Mutating an antibody Fv against a histidine-containing phosphotransfer protein

The target is a histidine-containing phosphotransfer protein from Acorus: MHKDTLNNIFAIISTGIRKGGSYNTTGRYMDNMQRQVANVRQDLFKQGYLDDQFLQLELLQDDVTPNFVEEVVASFFRDSPRLLSTIEHALQKSPLDFDRLDRFMHQFKGSSSSIGALRLKNESSLFREYCDECNVEGCLMSFQRVKREHAILRQKLDNYFQLLHQAGPA

The starting Fv, numbered sequentially along each chain, is: VH: QVQLQQSGAELARPGASVKLSCKASGYNFNKGGISWVKQRTGQGLEWIGENVPKIGIAYHNEKFRGKATLTADKSSSTAYVQLSSLTSEDSAVYFCARASGSIGLDYWGQGTLVTVSA VL: DVLMTQTPLSLPVSLGDQASISCRSSQSLLVGGGINFLEWYLQKPGQSPKLLIYKASDRFSGVPDRFSGSGSGTDFTLKISRVEAEDLGVYYCFQRLQLPRTFGGGTKLEIK

The two are predicted to dock like this:
Amino acid sequence: MHKDTLNNIFAIISTGIRKGGSYNTTGRYMDNMQRQVANVRQDLFKQGYLDDQFLQLELLQDDVTPNFVEEVVASFFRDSPRLLSTIEHALQKSPLDFDRLDRFMHQFKGSSSSIGALRLKNESSLFREYCDECNVEGCLMSFQRVKREHAILRQKLDNYFQLLHQAGPA
Amino acid sequence: QVQLQQSGAELARPGASVKLSCKASGYNFNKGGISWVKQRTGQGLEWIGENVPKIGIAYHNEKFRGKATLTADKSSSTAYVQLSSLTSEDSAVYFCARASGSIGLDYWGQGTLVTVSA
Amino acid sequence: DVLMTQTPLSLPVSLGDQASISCRSSQSLLVGGGINFLEWYLQKPGQSPKLLIYKASDRFSGVPDRFSGSGSGTDFTLKISRVEAEDLGVYYCFQRLQLPRTFGGGTKLEIK
């Protein structure tokens, strides 16, 4: 998707997500905040943290479900740490149960995919490949990258939603 | 009152292209998507993709990349699917349906039969 | 792609019987707020599909209360408490959470 097309999509979605607000004497401040939100969102896509599945979530949000995207993301970060802890404990066993590791990571990959977490989806897939190969060192290294990308994404999306909240409904 | 009126049956030869239309009425065309669904005779339903007129984009099922192209014309409240390089595998009924974010495919067109024969 | 598996493929019934149709997805359809993006459609012979159930359990407008949907995550069920002649046709489950959106293979409800 061309960069200008992606920017246009961001502008349209940002307008639709933002509830009605006032542009009284603070209109310039609110315009700058909306620009910052759009830039942060664009960077998440550009840097590969998010894919089109996240845009799909945004398009599913409507007046009946006005906080849908944020609720889906919050649910992911509420539930995924337990699953990651389960995988981490399973990686401490000897010998490794690769079938069990693969089943847990399949679940984590599915959850990551549902919110458009592209980097997490890709790292999860790599871990599952190492499980198929019975590659102990590969699984250990890949899991550390999964944990790292999970923490990074959590921080970036927390920042994004905080900015989004500040910018609208003003 | 919501109505999706699809274009008439198409008879085509292999290698040709056809463009099917779906005219929407009774609601704001920019409030919702238009999904396209393929059904071969005696077979199940297959999602082709969805056009989102408000933002001018389409989501395609990768299986239909290069086969089906989804477009829309806001001024006429009409969605289109163009099928290229037709083969007998493309012989099917093609439905359009309105996609509502919180509900689903709530209103369907009557379907357009496409027959590809030598 | 999310694989949607329906069972049975064919369900012969007598009028007035209860019918139960299963749908299993290869990935969870449950999202925040307890929402499952799973729908049920009925296609009668020669007709377009019609929406019956959305969010796994919510009946669409005009759908009789003898239709009920249940389940969460990966396992879903559509029940018809007392089958009527107008209920005959093919039932499809459909997921809308993941791209591409995918239908189940269908379950034909027919007279014994």
């Amino acid at each position: 998707m061309h960069k200008d097309t992606l920017n246009n999509i961001f502008a349209i979605i940002s307008t639709g997500i933002r509830k009605g607000g006032s542009y009284n004497t603070t209109g310039r401040y609110m315009d700058n905040m909306q620009r910052q939100v759009a830039n942060v969102r664009q960077d998440l896509f550009k840097q590969g943290y998010l894919d089109d599945q996240f845009l799909q979530l945004e398009l599913l949000q409507d007046d009946v479900t006005p906080n849908f995207v944020e609720e889906v993301v919050a649910s992911f970060f509420r539930d995924s740490p337990r699953l990651l802890s389960t995988i981490e404990h399973a990686l401490q066993k000897s010998p490794l149960d690769f079938d069990r590791l693969d089943r847990f990571m399949h679940q984590f990959k599915g959850s990551s995919s549902s919110i458009g977490a592209l980097r997490l989806k890709n790292e999860s897939s790599l871990f599952r490949e190492y499980c198929d190969e019975c590659n102990v060192e590969g699984c250990l290294m890949s899991f550390q990258r999964v944990k790292r990308e999970h923490a990074i994404l959590r921080q970036k999306l927390d920042n994004y939603f905080q900015l989004l909240h500040q910018a609208g409904p003003a | 009152q919501v109505q999706l009126q699809q274009s008439g049956a198409e008879l085509a030869r292999p290698g040709a292209s056809v463009k099917l239309s779906c005219k929407a009425s009774g609601y704001n065309f920019n409030k919702g998507g238009i999904s396209w669904v393929k059904q071969r005779t005696g077979q199940g339903l297959e999602w082709i993709g969805e056009n989102v007129p408000k933002i001018g984009i389409a989501y395609h099922n990768e299986k239909f990349r290069g086969k089906a192209t989804l477009t829309a014309d806001k001024s006429s409240s009409t969605a289109y699917v163009q099928l290229s390089s037709l083969t007998s595998e493309d012989s099917a009924v093609y439905f359009c349906a309105r996609a509502s974010g919180s509900i689903g495919l709530d209103y369907w067109g009557q379907g357009t039969l496409v027959t590809v024969s030598a | 792609d999310v694989l949607m598996t329906q069972t049975p493929l064919s369900l012969p019934v007598s009028l007035g019987d209860q019918a139960s149709i299963s749908c299993r997805s290869s990935q969870s359809l449950l999202v925040g707020g307890g929402i499952n993006f799973l729908e049920w459609y009925l296609q009668k012979p020669g007709q377009s599909p019609k929406l019956l159930i959305y969010k796994a359990s919510d009946r669409f407008s005009g759908v009789p209360d003898r239709f009920s949907g249940s389940g969460s995550g990966t396992d879903f069920t559509l029940k018809i408490s007392r089958v009527e002649a107008e209920d005959l046709g093919v039932y499809y489950c459909f997921q809308r959470l993941q791209l591409p959106r995918t239908f189940g293979g269908g379950t034909k409800l027919e007279i014994k």

Every statement about binding here rests on a prediction, with structures and outcomes alike computed rather than measured.

The first mutant combines heavy Y59S and light Q98E. In the starting design, our initial template, heavy Tyr59 rests against target Leu59 and light Gln98 against target Ser114. The mutant is predicted to bind worse and is set aside. It has no reliable modelled placement, so we cannot tell whether the lost ring or the added charge matters more.

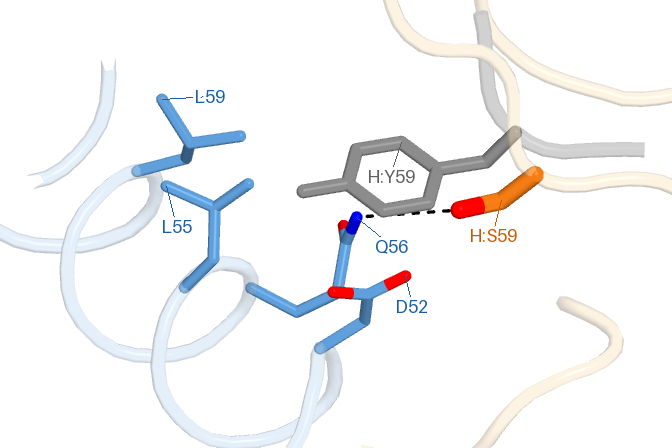
Heavy Y59S near target Asp52, Leu55, Gln56 and Leu59, with the old side chain gray, the new one orange and target residues blue. Throughout, dashed lines are the polar contacts of just the one model drawn; the description keeps to bonds found in a majority of the models.

Light G32K puts a lysine where glycine only grazes target Glu71, Val72 and Ser75. Predicted binding is about the same, and the template keeps glycine. The lysine lies against target Glu71 but also near target Arg78, so attraction and repulsion may roughly cancel.

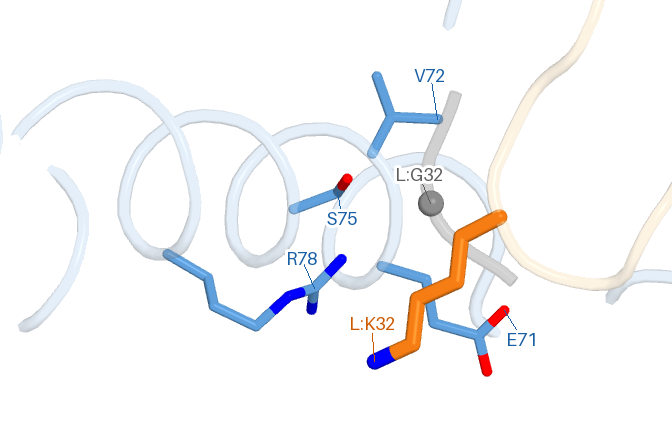
Light G32K with target Glu71, Val72, Ser75 and Arg78.

Light R96H replaces a CDR-L3 arginine that scarcely reaches target Leu60. The modelled interaction gets stronger, and this mutant becomes the template. Histidine settles against target Leu60 and makes a backbone hydrogen bond with target Gln56. As the pose shifts, heavy Tyr59 also bonds to that glutamine, and light Leu99 reaches target Asp52. A compact, mostly neutral ring probably suits a neighbouring leucine better than a long charged chain does.

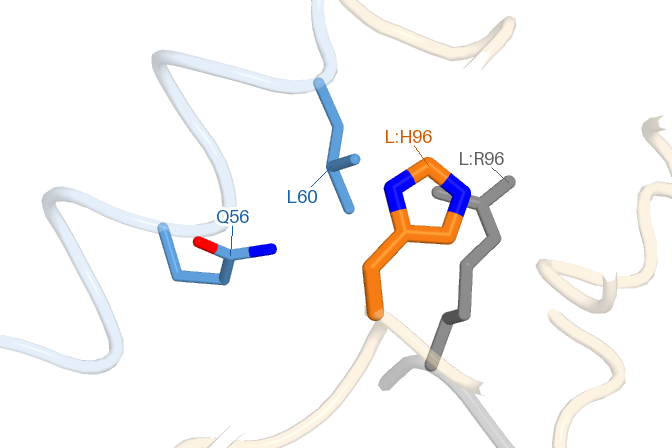
Light R96H with target Gln56 and Leu60.

Light L97K and L99R exchange two leucines for positive residues. Both leucines make backbone hydrogen bonds with target Gln53, and light Leu99 also lies against target Asp52 and Gln56. This pair is predicted to bind far worse and is dropped. No dependable pose emerges. Two added charges may be hard to accommodate in a loop so close to the target, though neither can be blamed alone.

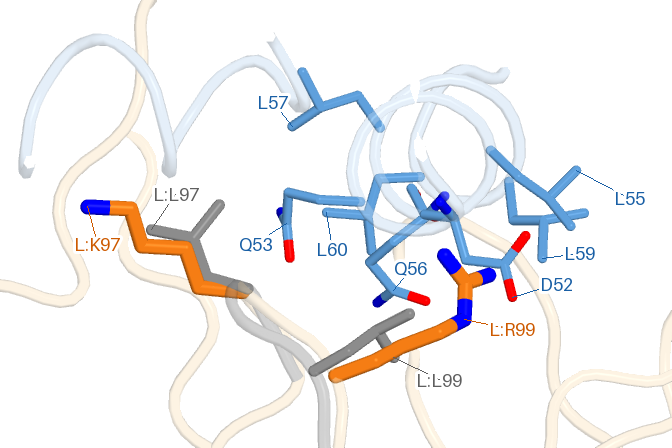
Light L97K and L99R overlaid on the template's pose, near target Asp52, Gln53, Gln56 and Leu57.

Light L97W changes just one of those leucines, with its backbone bond to target Gln53, to tryptophan. The modelled interaction gets weaker, so leucine stays. The ring reaches target Leu57, Leu60 and Phe68, and the backbone bond moves to target Gln56. In the shifted pose the heavy chain gains contacts, but hydrogen bonds from light Gln98 to target Ser114 and from light Leu99 to target Gln53 disappear. The bulky ring seems to win its contacts by displacing its own loop.

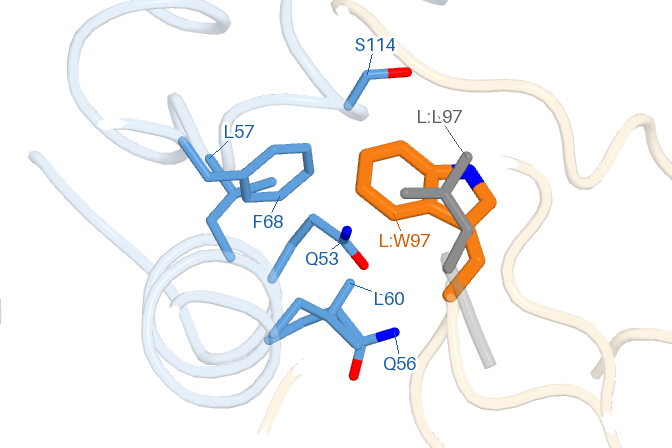
Light L97W among target Gln53, Gln56, Leu57, Leu60 and Phe68.

Light L99G and R101S shorten two side chains around target Gln56, which the leucine touches and the arginine hydrogen-bonds. The mutant is predicted to bind worse, and neither mutation is kept. Glycine preserves the backbone bond with target Gln53 but loses the leucine's packing, while serine hardly reaches target Gln56. The pose moves, and heavy Tyr59 loses its hydrogen bond too. Together the mutations probably leave this glutamine less well enclosed.

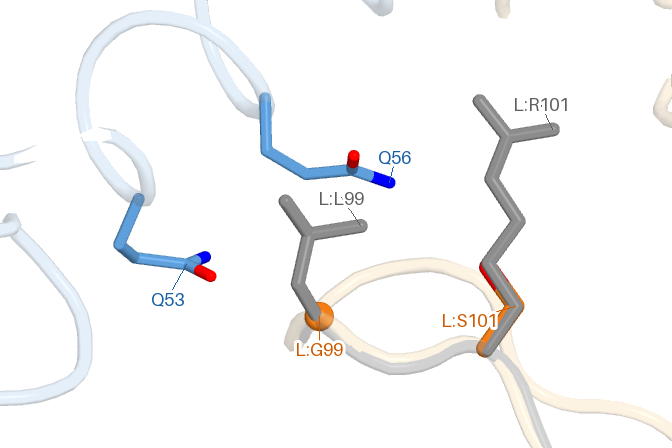
Light L99G and R101S with target Gln53 and Gln56, the old binder overlaid on the new pose.

Heavy S102T comes with light F37V. The serine hydrogen-bonds to target Asp62, and the phenylalanine covers target Leu60 and Phe68. The modelled interaction weakens, leaving the template unchanged. Valine makes no lasting contact, and in a shifted pose the threonine takes over those two hydrophobic residues instead of bonding to the aspartate. Light His96 also loses its contacts. Removing the ring may leave a gap that the Fv moves to fill.

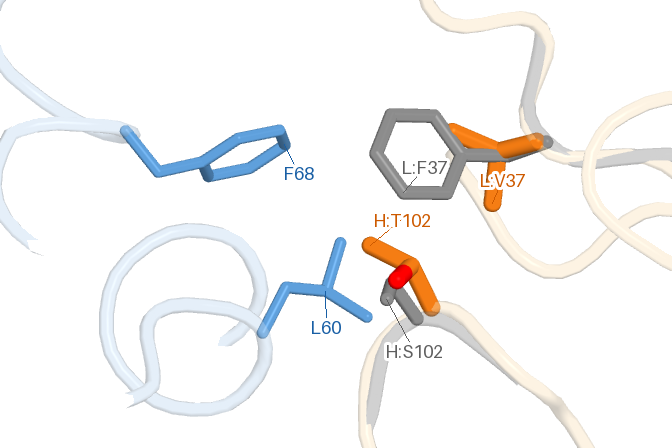
Heavy S102T and light F37V with target Leu60 and Phe68, the old binder overlaid on the new pose.

Light V31L and F37L alter two CDR-L1 residues that meet target Phe68, the phenylalanine also touching target Leu60. Predicted binding is far worse, and both are discarded. There is no trustworthy pose to inspect, but since both replacements are hydrophobic, the result suggests that shape matters at one or both positions.

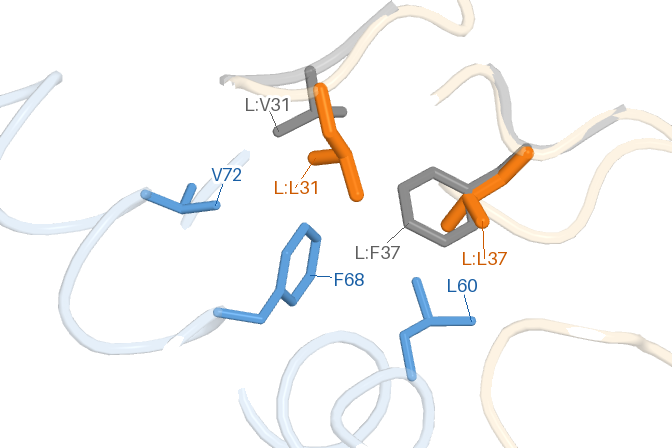
Light V31L and F37L overlaid on the template's pose, with target Leu60, Phe68 and Val72.

Heavy Y59Q is paired with heavy S102T. The tyrosine lies on target Leu55 and Leu59 and hydrogen-bonds to target Gln56, while the serine bonds to target Asp62. This mutant is predicted to bind better, and both mutations enter the template. Glutamine fits against target Gln56 and Leu59. Threonine keeps the bond to the aspartate, adds a backbone bond to it and touches target Thr65. The pose shifts, bringing heavy Ile55 and Ile57 onto target Ile13 and Ile17, perhaps because glutamine takes less room than tyrosine. Threonine is evidently acceptable here, which casts suspicion on light F37V in the earlier pair.

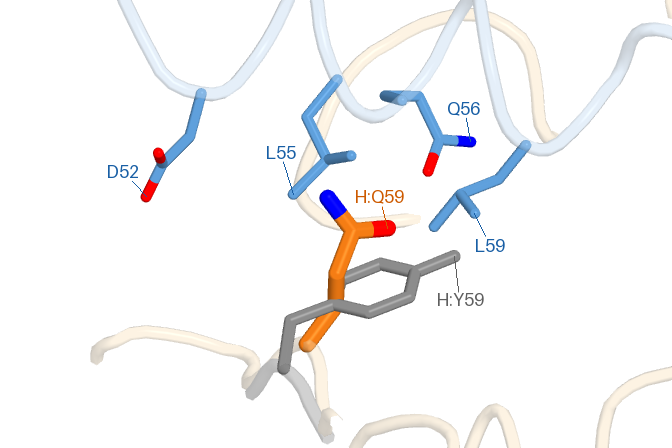
Heavy Y59Q with target Asp52, Leu55, Gln56 and Leu59, the old binder overlaid on the new pose.

Heavy S100G and light G32L change two marginal contacts, a serine brushing target Asp62 and a glycine brushing target Ser75. The modelled interaction gets stronger, and both are carried forward. Heavy Gly100 has no steady contact, whereas light Leu32 lies across target Phe68, Glu71 and Val72. The added hydrophobic packing is the likelier cause, though greater freedom in CDR-H3 could contribute.

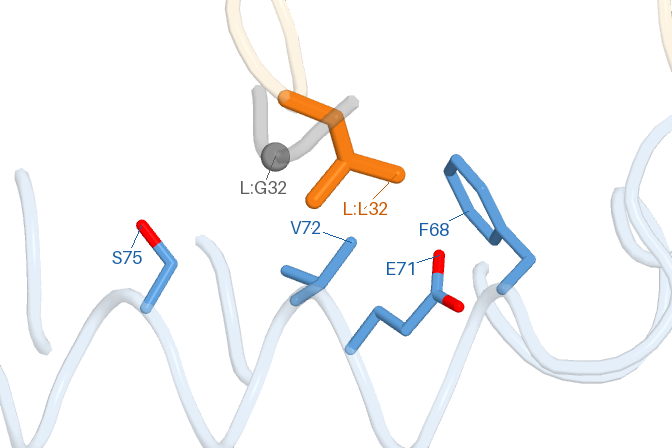
Light G32L with target Phe68, Glu71, Val72 and Ser75.

Light V31E and R101W replace a valine seated on target Phe68 and Val72 and an arginine that now only skims target Gln56 and Leu60. The mutant is predicted to bind much worse, so the template stands. It cannot be placed with confidence. Burying a carboxylate on a hydrophobic patch would be costly, and the tryptophan might also crowd the interface.

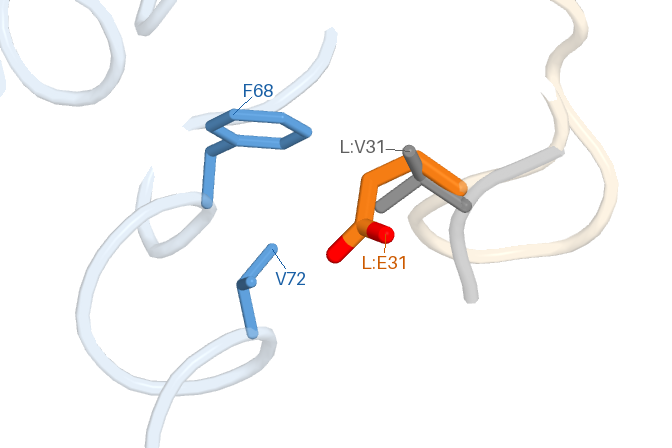
Light V31E overlaid on the template's pose, with target Phe68 and Val72.

Heavy Q59Y restores the original tyrosine. In the current template, the glutamine hydrogen-bonds to the backbone of target Asp52 and touches target Leu55, Gln56 and Leu59. The modelled interaction gets far weaker, and glutamine is retained. Tyrosine still meets both leucines and bonds to target Gln56, but heavy Ile55 loses target Phe10 and Ile13, and heavy Ile57 loses target Ile17. This single mutation isolates the value of glutamine, which appears to let its CDR-H2 neighbours reach their partners.

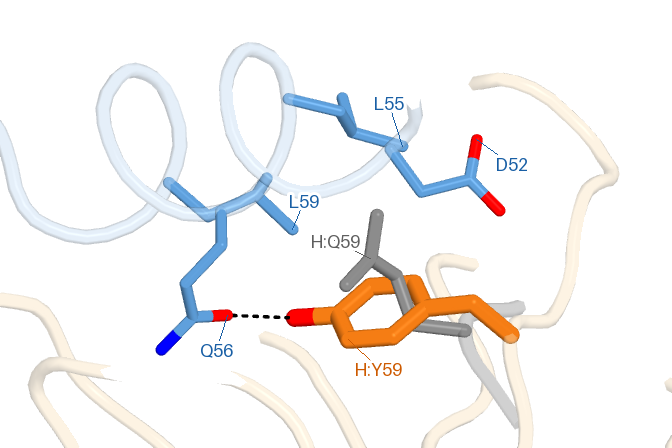
Heavy Q59Y with target Asp52, Leu55, Gln56 and Leu59.

Heavy K54Q and light R101K replace a lysine resting on target Phe10 and the arginine at the fringe of target Gln56 and Leu60. The pair is predicted to bind better and becomes the template. Heavy Gln54 still rests on target Phe10, and light Lys101 only grazes target Gln56. Heavy Gln59 switches its hydrogen bond to target Gln56, while heavy Thr102 loses its backbone bond and light Gln98 its hydrogen bond. These contacts do not explain the gain.

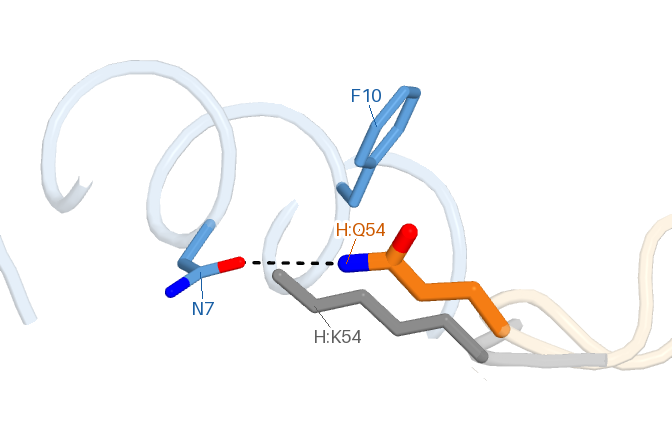
Heavy K54Q with target Asn7 and Phe10.

Heavy G56S and light K101Y change a glycine with no lasting target contact and the lysine just short of target Gln56. The modelled interaction becomes much weaker, and neither is adopted. Serine stays off the target, while tyrosine both touches and hydrogen-bonds to target Gln56, so the contacts offer no explanation. CDR-H2 may need glycine's backbone freedom, or the ring may fit poorly.

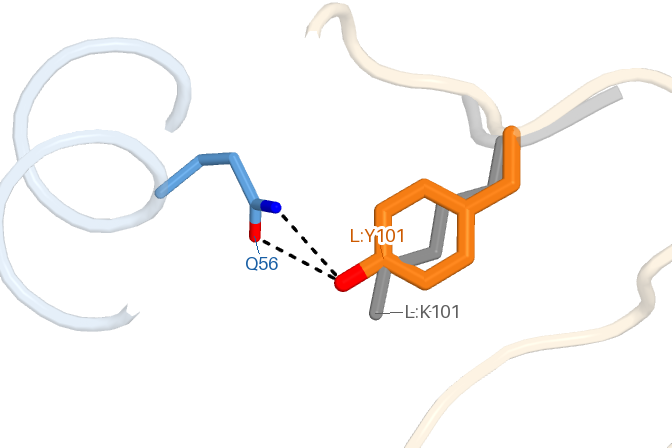
Light K101Y with target Gln56.

Heavy G101H is combined with light L99R. The glycine lightly touches target Leu59 and Leu60, and the leucine sits against target Asp52 and Gln56. The mutant is predicted to bind worse and is not kept. Yet histidine contacts target Phe10 and the stretch from Leu59 to Asp62, and arginine adds a salt bridge with target Asp52 to the leucine's contacts. Stripping water from these polar groups may cost more than the new bonds repay.

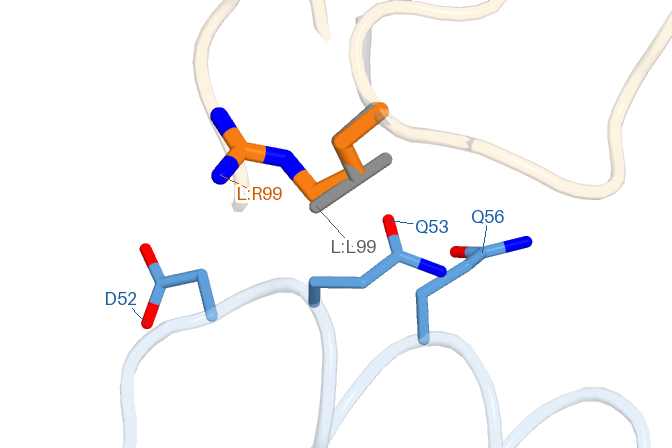
Light L99R with target Asp52, Gln53 and Gln56.

Light L99Y puts a ring in place of the same leucine on target Asp52 and Gln56. The modelled interaction gets weaker, and leucine remains. Tyrosine keeps target Asp52 and the backbone bond with target Gln53 but loses target Gln56. Although other hydrogen bonds form, those from heavy Gln59 to target Gln56 and heavy Thr102 to target Asp62 vanish. Leucine probably fits this space more closely.

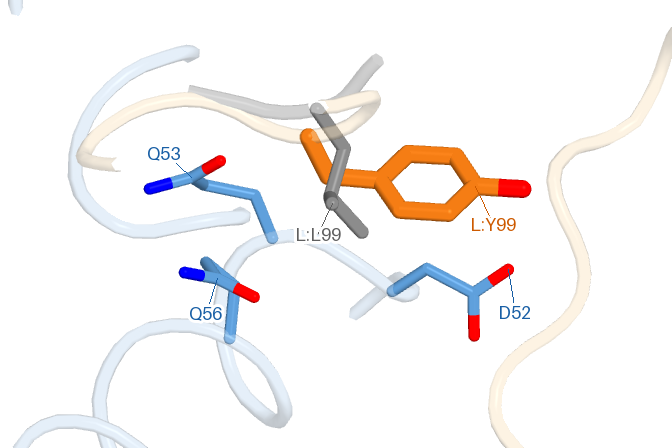
Light L99Y with target Asp52, Gln53 and Gln56.

The best design carries heavy K54Q, Y59Q, S100G and S102T with light G32L, R96H and R101K. It has a confidently modelled interface and is predicted to bind far better than the start: VH: QVQLQQSGAELARPGASVKLSCKASGYNFNKGGISWVKQRTGQGLEWIGENVPQIGIAQHNEKFRGKATLTADKSSSTAYVQLSSLTSEDSAVYFCARAGGTIGLDYWGQGTLVTVSA VL: DVLMTQTPLSLPVSLGDQASISCRSSQSLLVLGGINFLEWYLQKPGQSPKLLIYKASDRFSGVPDRFSGSGSGTDFTLKISRVEAEDLGVYYCFQHLQLPKTFGGGTKLEIK

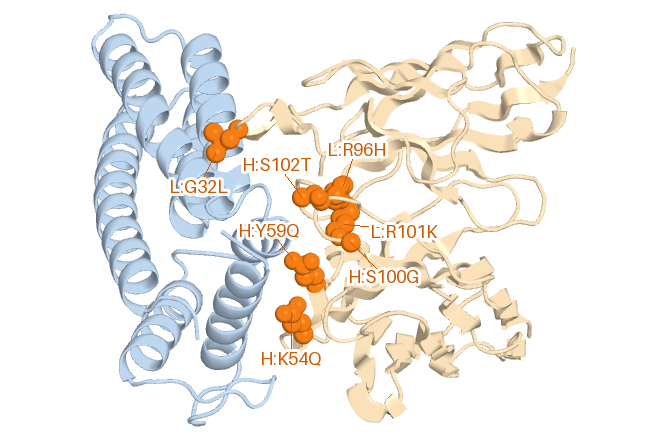
The whole final complex, with the target pale blue, the binder pale orange and side chains that differ from the start as orange spheres.

Against this target, the predictions favor well-fitted hydrophobic side chains around a few hydrogen bonds. Light Val31, Leu32 and aromatic Phe37 cover target Leu60, Phe68 and Val72. Heavy Val52, Ile55 and Ile57 cover target Ile13, Ile17, Leu55 and Leu59, with heavy Gln54 on target Phe10. Target Gln56 is best served by flexible, polar heavy Gln59, compact light His96 and aliphatic light Leu99. Light Leu97 and Leu99 make backbone bonds with target Gln53, and a small hydroxyl residue at heavy position 102 meets target Asp62.

The predictions disfavor large rings at heavy position 59 and light positions 97 and 99. With less certainty, because the mutations come in pairs, they also disfavor charge at light positions 31, 97 and 99, a smaller residue at light position 37 and an aromatic at light position 101. Extra contacts at one residue often accompany weaker predicted binding, so judge each mutation by what its neighbours keep as well as by what it gains.